Designing an antibody against a Helicobacter Spx/MgsR regulator

How does a protein grip a surface crowded with lysines? Each carries a positive charge on a long, flexible hydrocarbon stem, and a binder must compete with water for the charged tip while accommodating the stem. That is the problem posed by this site on a Helicobacter transcriptional regulator of the Spx/MgsR family, where lysines mingle with polar and nonpolar neighbours. Every structure and every verdict on binding here comes from computation, not experiment.

The target: MKKCAKIYGIRNCGSVQKALKFLELANVRYDFIDFKLNPPSQADITRWCEIFGIESLLNSKGMTYKKLGLGKQNLNLEDKLKQIEQHPTLIKRPIIEIYETLDTKQPKEFLIGFDETKYKATFSDS

The starting antibody Fv: VH: QVQLQQSGAELVRPGTSVKMSCKAAGYSFDDYWLGWIKQRPGHGLEWIGDIEPFEGITNYNEKFKVKATLTADTSSVTAYMQLSSLTSEDSAIYYCTRYERSGLQYWGQGTLVTVSA VL: DIVMTQSPSSLAMSVGQKVTLSCKSSQSLFDENEGEDLLAWYQQKPGQSPKMLVYFASTRASGVPDRFIGSGSGTDFTLTISSVQAEDLADYFCQQDIGTSTTFGAGTKLELK

Here is the predicted structure of the unmutated complex.
């Protein structure tokens, strides 16, 4: 059984480039979904928040978070989700949705960020 | 290697505008904010503003908000700064720099702007 | 705006002497999100771009000699050059980078006697 993936992010982002390189070397089929061409919908952001939690999804150690002054605004969850919708660079990336096969309609596994050890464990079965 | 290559020196007249460039190489351009710094002799270093190149988000020093306009072009891997309504006080060296969590590790070589009647 | 005050404004030293440069901020530079004081030190030689020496108040940047020692926290910071060398003749700037803006101190010029 050969896993395949949707990978979401910013093409020129270093963590996304590492993830793409890993998937290619591991012969994992994937679709790359660029935030510039396909900004995440409110539904996407809500789904990812439910899967990862807001503290994992929101890149609070990133420059956009700092430069927008978000740490000093005491934002509630609704406010944080609104910020993410306005500024996709706040999303920790990449986001990977993993399907058991090309014909599977619902993803079975999810990854956020690049972590080589987690990627090796996730894709070792192919 | 990370490189920030700035456009050449400018000799311009008061009241005009100038646009300078900062071409990046050796890193993922969309990962980093770029900052712009003014240096006049005897006045040290002044932060003008910075830009996030993917979305075009800008932060400006209030002192420069009318004077400077920051843009970026991810397809050419280049950031730009335009200075308007030039006066002699705008005669300076202008640096672009890559903004990081730790600080400003990578600097361009600077663009000298001389405003002369 | 956060005001950065450097002292002295200039200093003449002989090779081998210890130099201590001061930088004081009008507000604490400690960032709870980073767990660090967001204070950096830069060296600038004539005709060159600034070079980062220290970040997070006390961490030496890659390739910076051991004689450059950053210390301090909160609002009070120092850069110590334990034994000045001829190539250390430069302007030195501190920089705060807490929040959405950044400011530099006015600088300290280090000259050789």
């Amino acid at each position: 059984m050969k896993k395949c993936a949707k990978i979401y992010g910013i093409r020129n982002c270093g963590s996304v480039q590492k993830a793409l390189k890993f998937l290619e070397l591991a012969n994992v089929r994937y679709d790359f979904i660029d935030f510039k061409l396909n900004p995440p919908s409110q539904a996407d952001i809500t789904r990812w928040c439910e899967i990862f939690g807001i503290e994992s999804l929101l890149n609070s150690k990133g420059m956009t978070y700092k430069k927008l002054g978000l740490g000093k605004q005491n934002l509630n969850l609704e406010d944080k989700l609104k910020q993410i919708e306005q500024h996709p660079t706040l999303i920790k990336r990449p986001i990977i949705e993993i399907y058991e096969t090309l014909d599977t309609k619902q993803p079975k596994e999810f990854l956020i960020g690049f972590d080589e050890t987690k990627y090796k464990a996730t894709f070792s079965d192919s | 290697q990370v490189q920030l290559q700035q456009s050449g020196a400018e000799l311009v007249r008061p009241g005009t505008s100038v646009k300078m460039s900062c071409k990046a190489a050796g890193y993922s351009f969309d990962d980093y904010w770029l900052g712009w710094i003014k240096q006049r002799p005897g006045h040290g270093l002044e932060w003008i503003g910075d830009i996030e190149p993917f979305e075009g988000i800008t932060n400006y020093n209030e002192k420069f908000k009318v004077k400077a306009t920051l843009t970026a072009d991810t397809s050419s891997v280049t950031a730009y700064m335009q200075l308007s309504s030039l006066t002699s006080e705008d005669s300076a060296i202008y640096y672009c720099t890559r903004y990081e969590r730790s600080g400003l590790q990578y600097w361009g070589q600077g663009t000298l702007v001389t405003v002369s009647a | 705006d956060i005001v950065m005050t450097q002292s002295p404004s200039s200093l003449a030293m002989s090779v081998g002497q210890k130099v201590t440069l001061s930088c004081k901020s009008s507000q604490s530079l400690f960032d709870e999100n980073e767990g660090e004081d967001l204070l950096a030190w830069y060296q600038q030689k004539p005709g060159q771009s600034p070079k980062m020496l220290v970040y997070f108040a006390s961490t030496r940047a890659s390739g910076v000699p051991d004689r450059f020692i950053g210390s301090g926290s909160g609002t009070d910071f120092t850069l110590t050059i334990s034994s000045v060398q001829a190539e250390d003749l430069a302007d030195y700037f501190c920089q705060q980078d807490i929040g959405t803006s950044t400011t530099f101190g006015a600088g300290t010029k280090l000259e050789l006697k």

Binder residues are marked HC (heavy chain) or LC (light chain), and unmarked residues are the target's. Numbering is sequential along each chain.

1. Problem: HC F29, in CDR-H1, makes no steady target contact, while HC Y99, in CDR-H3, rests on the helical residues M63 and K67. Is a mutant with HC F29->L and HC Y99->V predicted to bind more or less avidly than the starting design? Solution: About equally. The leucine stays out of contact, the valine reaches only M63, and framework HC T74 loses a hydrogen bond to K36. The lost contacts seem dispensable here. The start remains the running best.

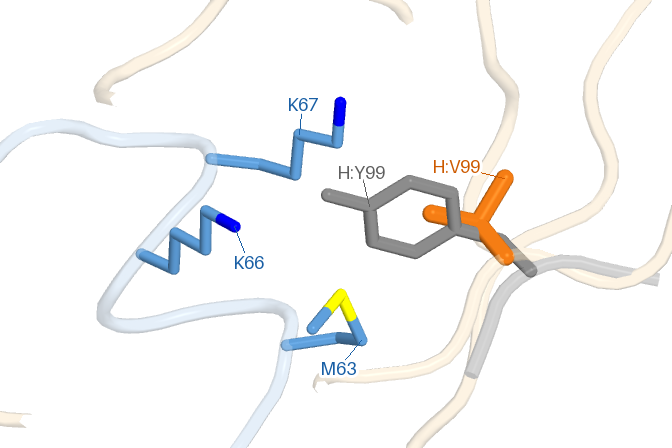
HC Y99->V beside M63, K66 and K67, with the old side chain gray, the new one orange and target residues blue. Here and below, any dashes link polar atoms that lie close in one sampled model; the text goes by what most predictions agree on, which may be fewer bonds.

2. Problem: HC E55, in CDR-H2, lies against H87 and T89 and hydrogen-bonds to both. LC D97, in CDR-L3, holds K66 by a salt bridge and a backbone hydrogen bond. Tighter or looser predicted binding after HC E55->T and LC D97->S? Solution: Far looser, and the mutant is dropped. No reliable bound arrangement emerges, so its contacts are unknown. Removing two well-partnered carboxylates is the likely cause, though we cannot divide the blame.

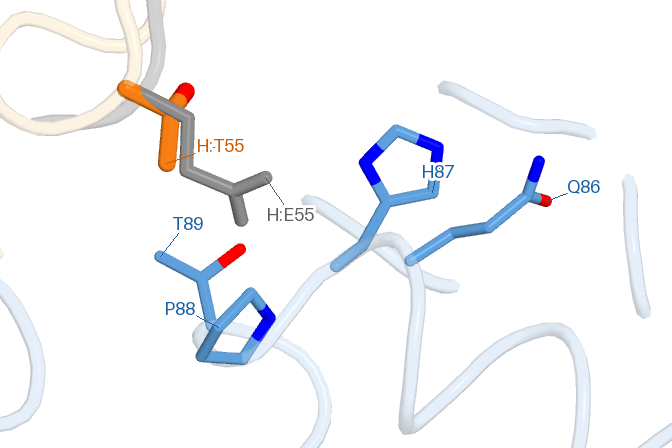
HC E55->T, overlaid on the earlier design's pose, near Q86, H87, P88 and T89.

3. Problem: LC G99, in CDR-L3, only grazes K66. Does LC G99->E give the target a stronger predicted partner? Solution: No, an equivalent one, so the running best stands. The glutamate brushes K66 and K72 without forming a salt bridge. Elsewhere, one hydrogen bond replaces another, and HC R101 comes near the like-charged K61. An acid that is merely close to lysines apparently adds little.

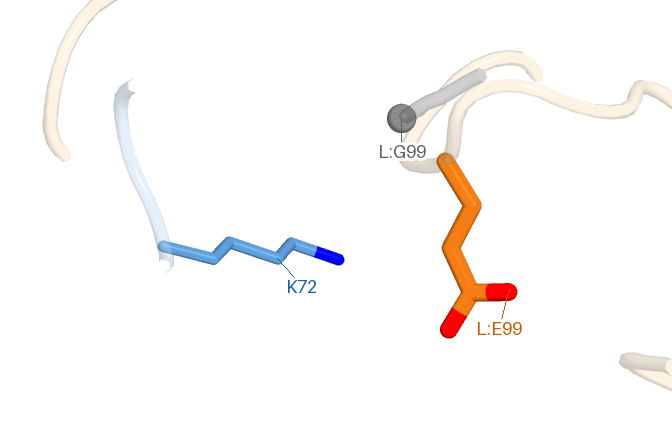
LC G99->E near K72.

4. Problem: HC W33, in CDR-H1, covers M63, T64 and K67 and hydrogen-bonds to T64. Good or bad for modelled binding: HC W33->Q? Solution: Very bad, and the swap is discarded. The complex can no longer be placed with confidence. Glutamine can donate a hydrogen bond, but probably cannot replace the broad indole surface against this helix.

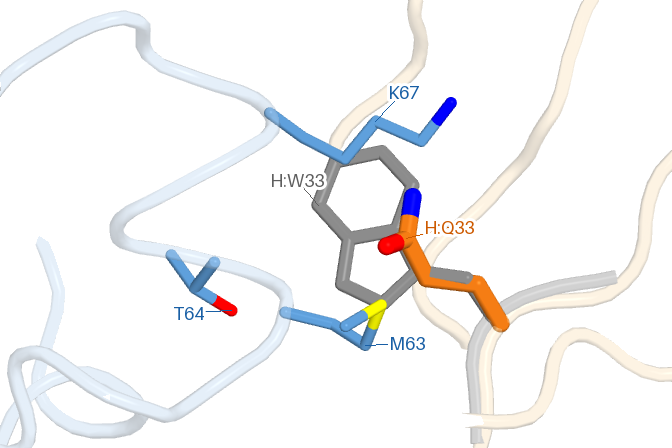
HC W33->Q, overlaid on the earlier design's pose, beside M63, T64 and K67.

5. Problem: HC N59, in CDR-H2, hydrogen-bonds to the backbone of K67, and LC D97 pairs with K66. Should we expect more or less avid binding with HC N59->D and LC D97->N? Solution: Less avid, and neither swap is kept. HC D59 forms a salt bridge with K67, while LC N97 holds K66 by hydrogen bonds alone. HC D50 already pairs with K67 and now loses its packing there. A second acid on one lysine may be poor compensation for leaving its neighbour unpaired.

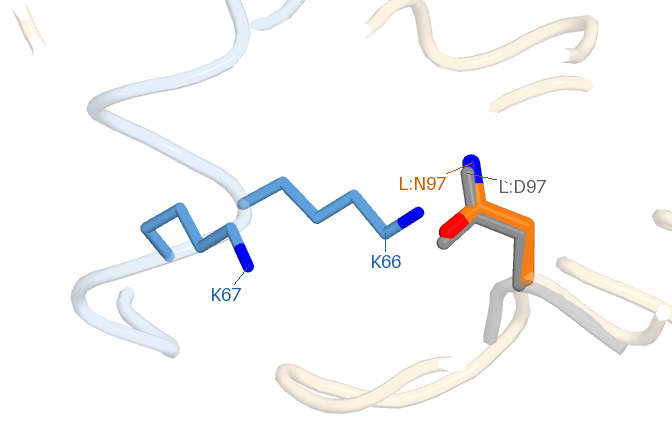
LC D97->N beside K66 and K67.

6. Problem: HC R101, in CDR-H3, leans on M63. Is the computed binding tighter or looser after HC R101->K? Solution: Neither, really, and the arginine stays. The lysine lies along K61 and M63 and hydrogen-bonds to the K61 backbone. Either long, positive side chain seems adequate, and the extra contacts bring no evident gain.

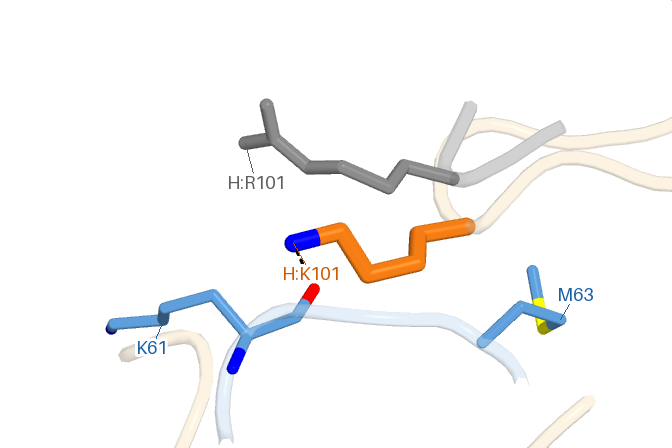
HC R101->K beside K61 and M63.

7. Problem: HC D30, in CDR-H1, touches the loop residues I10 and N12 and hydrogen-bonds to N12. Does HC D30->G make a stronger partner in the model? Solution: No, a comparable one, and it is not carried forward. Glycine bonds to N12 backbone to backbone, and HC S28 shifts its hydrogen bond from N12 to Q17. These substitute bonds may explain why the side chain is not missed.

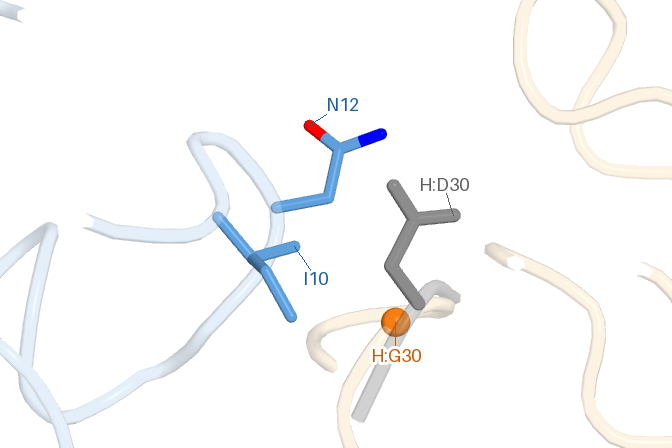
HC D30->G near I10 and N12.

8. Problem: In CDR-L1, LC E34 grazes K61 and LC G35 has no steady contact. In CDR-L3, LC I98 has none either, and LC T100 rests on K67. Good or bad for predicted binding: LC E34->W, LC G35->N, LC I98->W and LC T100->P together? Solution: Good, and all four enter the running best. LC W34 spreads over K61, M63 and K66, LC W98 meets K72, and LC N35 stays clear. LC P100 sits against K67 and bonds to it through the backbone. LC D31 also gains a salt bridge with K72, and LC G99 a backbone bond to K66. Flat rings suit lysine stems, and proline may steady the loop, but no single swap can claim the gain.

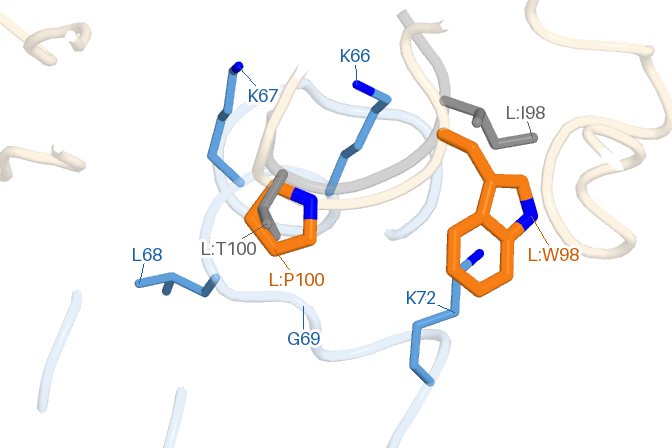
LC T100->P and LC I98->W near K66, K67, L68, G69 and K72.

9. Problem: HC F54, in CDR-H2, nestles among I10, F35, K36 and T89, its backbone bonded to K36. Is HC F54->Q predicted to bind more or less avidly than the running best? Solution: Less avidly, so the phenylalanine stays. Glutamine still touches I10, K36 and T89, but loses F35 and the backbone bond. A flexible amide probably fits this largely nonpolar niche less well than a ring.

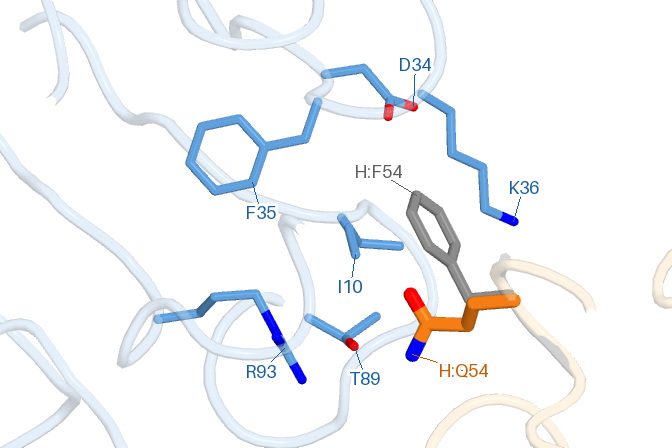
HC F54->Q among I10, D34, F35, K36, T89 and R93.

10. Problem: HC Y99 now both touches and hydrogen-bonds to K67, and LC N33, in CDR-L1, bonds to the S60 backbone. Tighter or looser modelled binding after HC Y99->F and LC N33->Y? Solution: Looser, and both are set aside. HC F99 touches M63 and K67 without the hydrogen bond. LC Y33 bonds to S60 and lies on S60 and K61, but LC W34 loses M63 and K66, and HC N59 loses its bond to K67. Since valine was tolerated at HC 99 in mutant 1, disturbance of LC W34 is at least as plausible a cause as the missing hydroxyl.

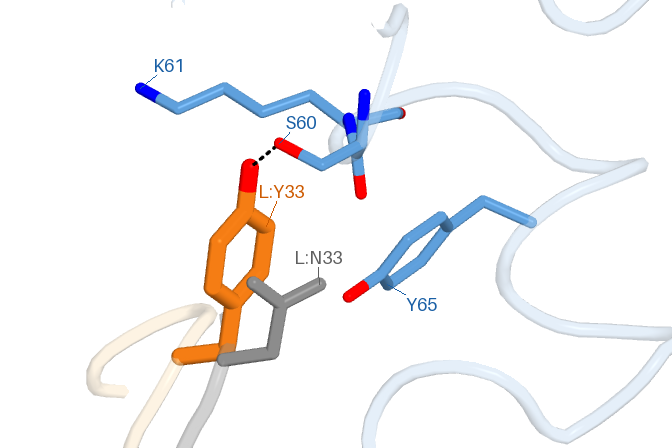
LC N33->Y near S60, K61 and Y65.

11. Problem: HC E55 lies along H87, P88 and T89, bonding to H87 and T89, while HC R101 now just skims K61 and M63. Do HC E55->D and HC R101->Q give a stronger predicted partner? Solution: No, a weaker one, which is dropped. HC D55 keeps only a hydrogen bond to H87, and HC Q101 skims M63. HC D30 trades N12 for a salt bridge with K36. Aspartate has the same charge as glutamate but is one carbon shorter, so lost reach to T89 is a likely cause, although the second swap may contribute.

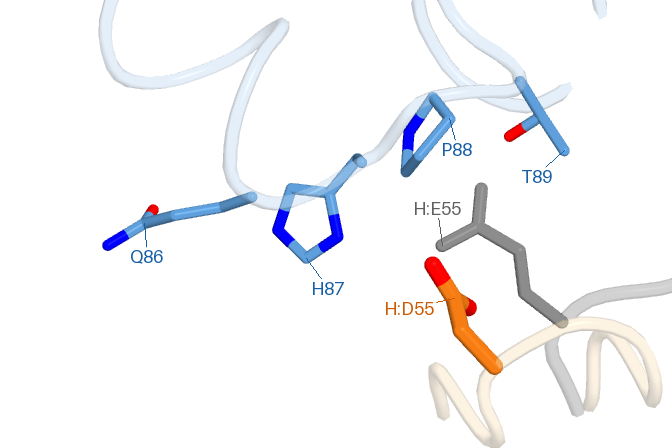
HC E55->D near Q86, H87, P88 and T89.

12. Problem: Return to HC F54 and its neighbours I10, F35, K36 and T89. Good or bad for computed binding: HC F54->L? Solution: Bad, and the running best is unchanged. Leucine reaches only I10 and K36, without the backbone bond. Both glutamine and leucine miss F35, which suggests that the ring's size and shape matter beyond its nonpolar character.

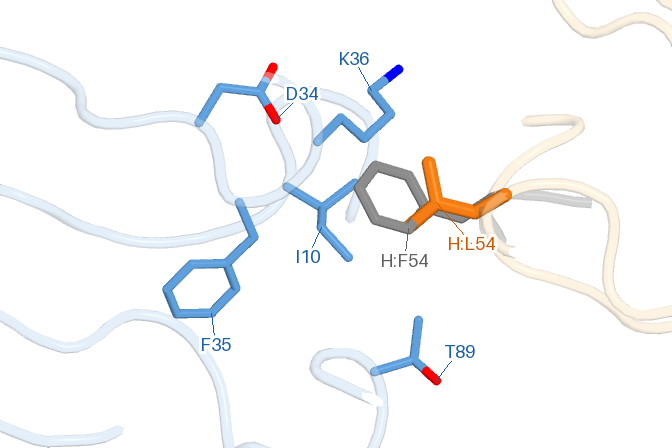
HC F54->L among I10, D34, F35, K36 and T89.

13. Problem: HC S28, in CDR-H1, hydrogen-bonds to the N12 backbone. Should HC S28->F be expected to bind more or less avidly? Solution: More avidly, and it becomes the running best. The ring lies across N12, C13, G14 and Q17, where a loop runs into a helix. The serine's hydrogen bond goes, as does one from HC D30 to N12. Covering this patch evidently outweighs them, perhaps because G14 has no side chain to obstruct a flat ring.

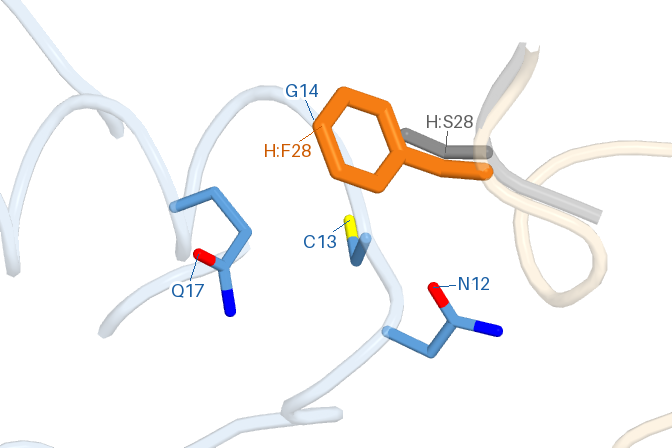
HC S28->F beside N12, C13, G14 and Q17.

14. Problem: Neither HC G103, in CDR-H3, nor LC T102, in CDR-L3, steadily touches the target. Tighter or looser predicted binding after HC G103->A and LC T102->S? Solution: Tighter, and both join the running best. Neither new residue makes steady contact, yet HC S102 now hydrogen-bonds to K66, LC L38 rests against it, and HC Y99 regains M63. The effect appears indirect, perhaps a settling of the loops, and we cannot say which swap produces it.

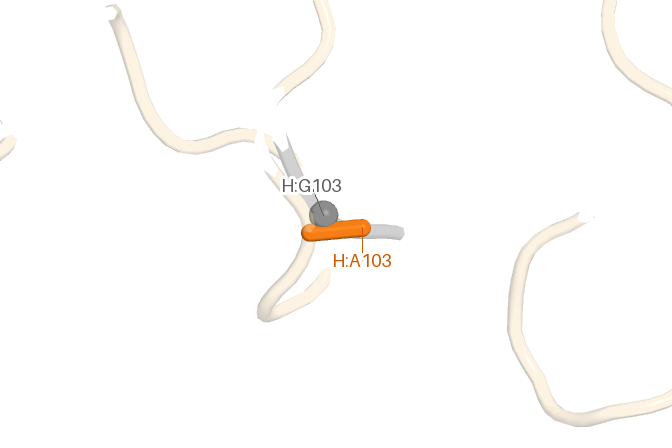
HC G103->A, with no target residue near enough to be drawn.

15. Problem: HC F28 covers the patch from N12 to Q17, HC W33 sits on M63, T64 and K67, LC W98 meets K72, and LC S102 is out of contact. Do HC F28->S, HC W33->F, LC W98->Y and LC S102->V make a stronger modelled partner? Solution: No, a far weaker one, and none is kept. HC S28 bonds to N12 and touches C13 but leaves G14 and Q17 uncovered. HC F33 keeps its neighbours but cannot bond to T64. LC Y98 retains K72 and adds a backbone bond, while LC V102 grazes K67. Other hydrogen bonds to K66 and K67 disappear. Undoing mutant 13 probably accounts for part of the loss, and the other shares are unresolved.

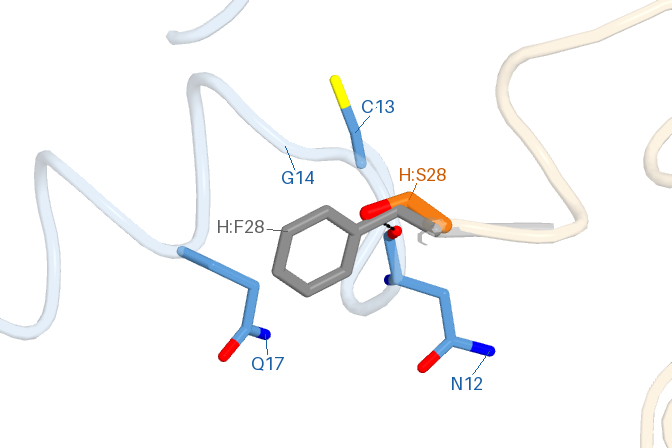
HC F28->S beside N12, C13, G14 and Q17.

16. Problem: HC D31, in CDR-H1, touches C13 and bonds to the G14 backbone. HC E55 holds H87 and T89, HC S102 bonds to K66, and LC N33 now only brushes S60, K61 and Y65. Good or bad for predicted binding: HC D31->L, HC E55->L, HC S102->W and LC N33->Y? Solution: Very bad, and the mutant is discarded. HC L31 meets I10 and C13, HC L55 hardly reaches K36 and P88, and HC W102 lies on K61 and M63. All three lose their predecessors' hydrogen bonds. LC Y33 bonds to S60 and touches Y65 and G71, while LC W34 again loses M63. Added bulk apparently cannot repay the lost polar contacts, though no swap is isolated.

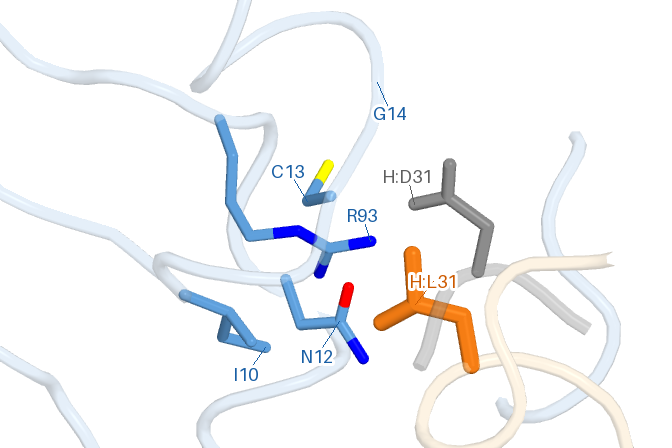
HC D31->L near I10, N12, C13, G14 and R93.

The best design overall is mutant 14, predicted to bind far better than the start and with a confidently modelled interface. It carries HC S28->F, HC G103->A, LC E34->W, LC G35->N, LC I98->W, LC T100->P and LC T102->S.

Its sequence: VH: QVQLQQSGAELVRPGTSVKMSCKAAGYFFDDYWLGWIKQRPGHGLEWIGDIEPFEGITNYNEKFKVKATLTADTSSVTAYMQLSSLTSEDSAIYYCTRYERSALQYWGQGTLVTVSA VL: DIVMTQSPSSLAMSVGQKVTLSCKSSQSLFDENWNEDLLAWYQQKPGQSPKMLVYFASTRASGVPDRFIGSGSGTDFTLTISSVQAEDLADYFCQQDWGPSSTFGAGTKLELK

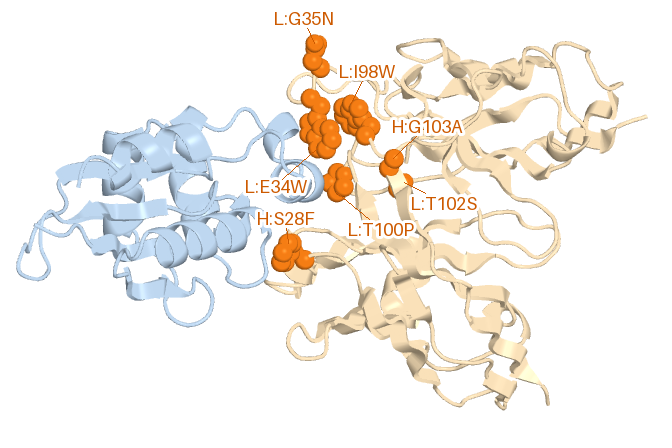
The final complex, with the target pale blue, the binder pale orange and side chains that differ from the start shown as orange spheres.

What, then, does this target want? The predictions favor aromatic rings at three positions tested singly: phenylalanine at HC 28 over N12 to Q17, tryptophan at HC 33 against M63, T64 and K67, and phenylalanine at HC 54 beside I10 and F35. On evidence from combined swaps, they also favor tryptophans at LC 34 and LC 98 along the lysines, proline at LC 100, and small residues at HC 103 and LC 102. The preferred acids have definite partners: glutamate at HC 55 reaching H87 and T89, and aspartate at LC 97 on K66. HC D50 and LC D31, never varied, pair with K67 and K72.

HC 30, HC 101 and LC 99 look more forgiving. The predictions argue against shrinking the key rings, shortening or neutralizing the paired acids, and trading hydrogen-bonding residues wholesale for bulk. Tyrosine at LC 33 is also suspect, since both mutants carrying it disturb LC W34. Extra negative charge without a lysine of its own to pair with shows no predicted benefit.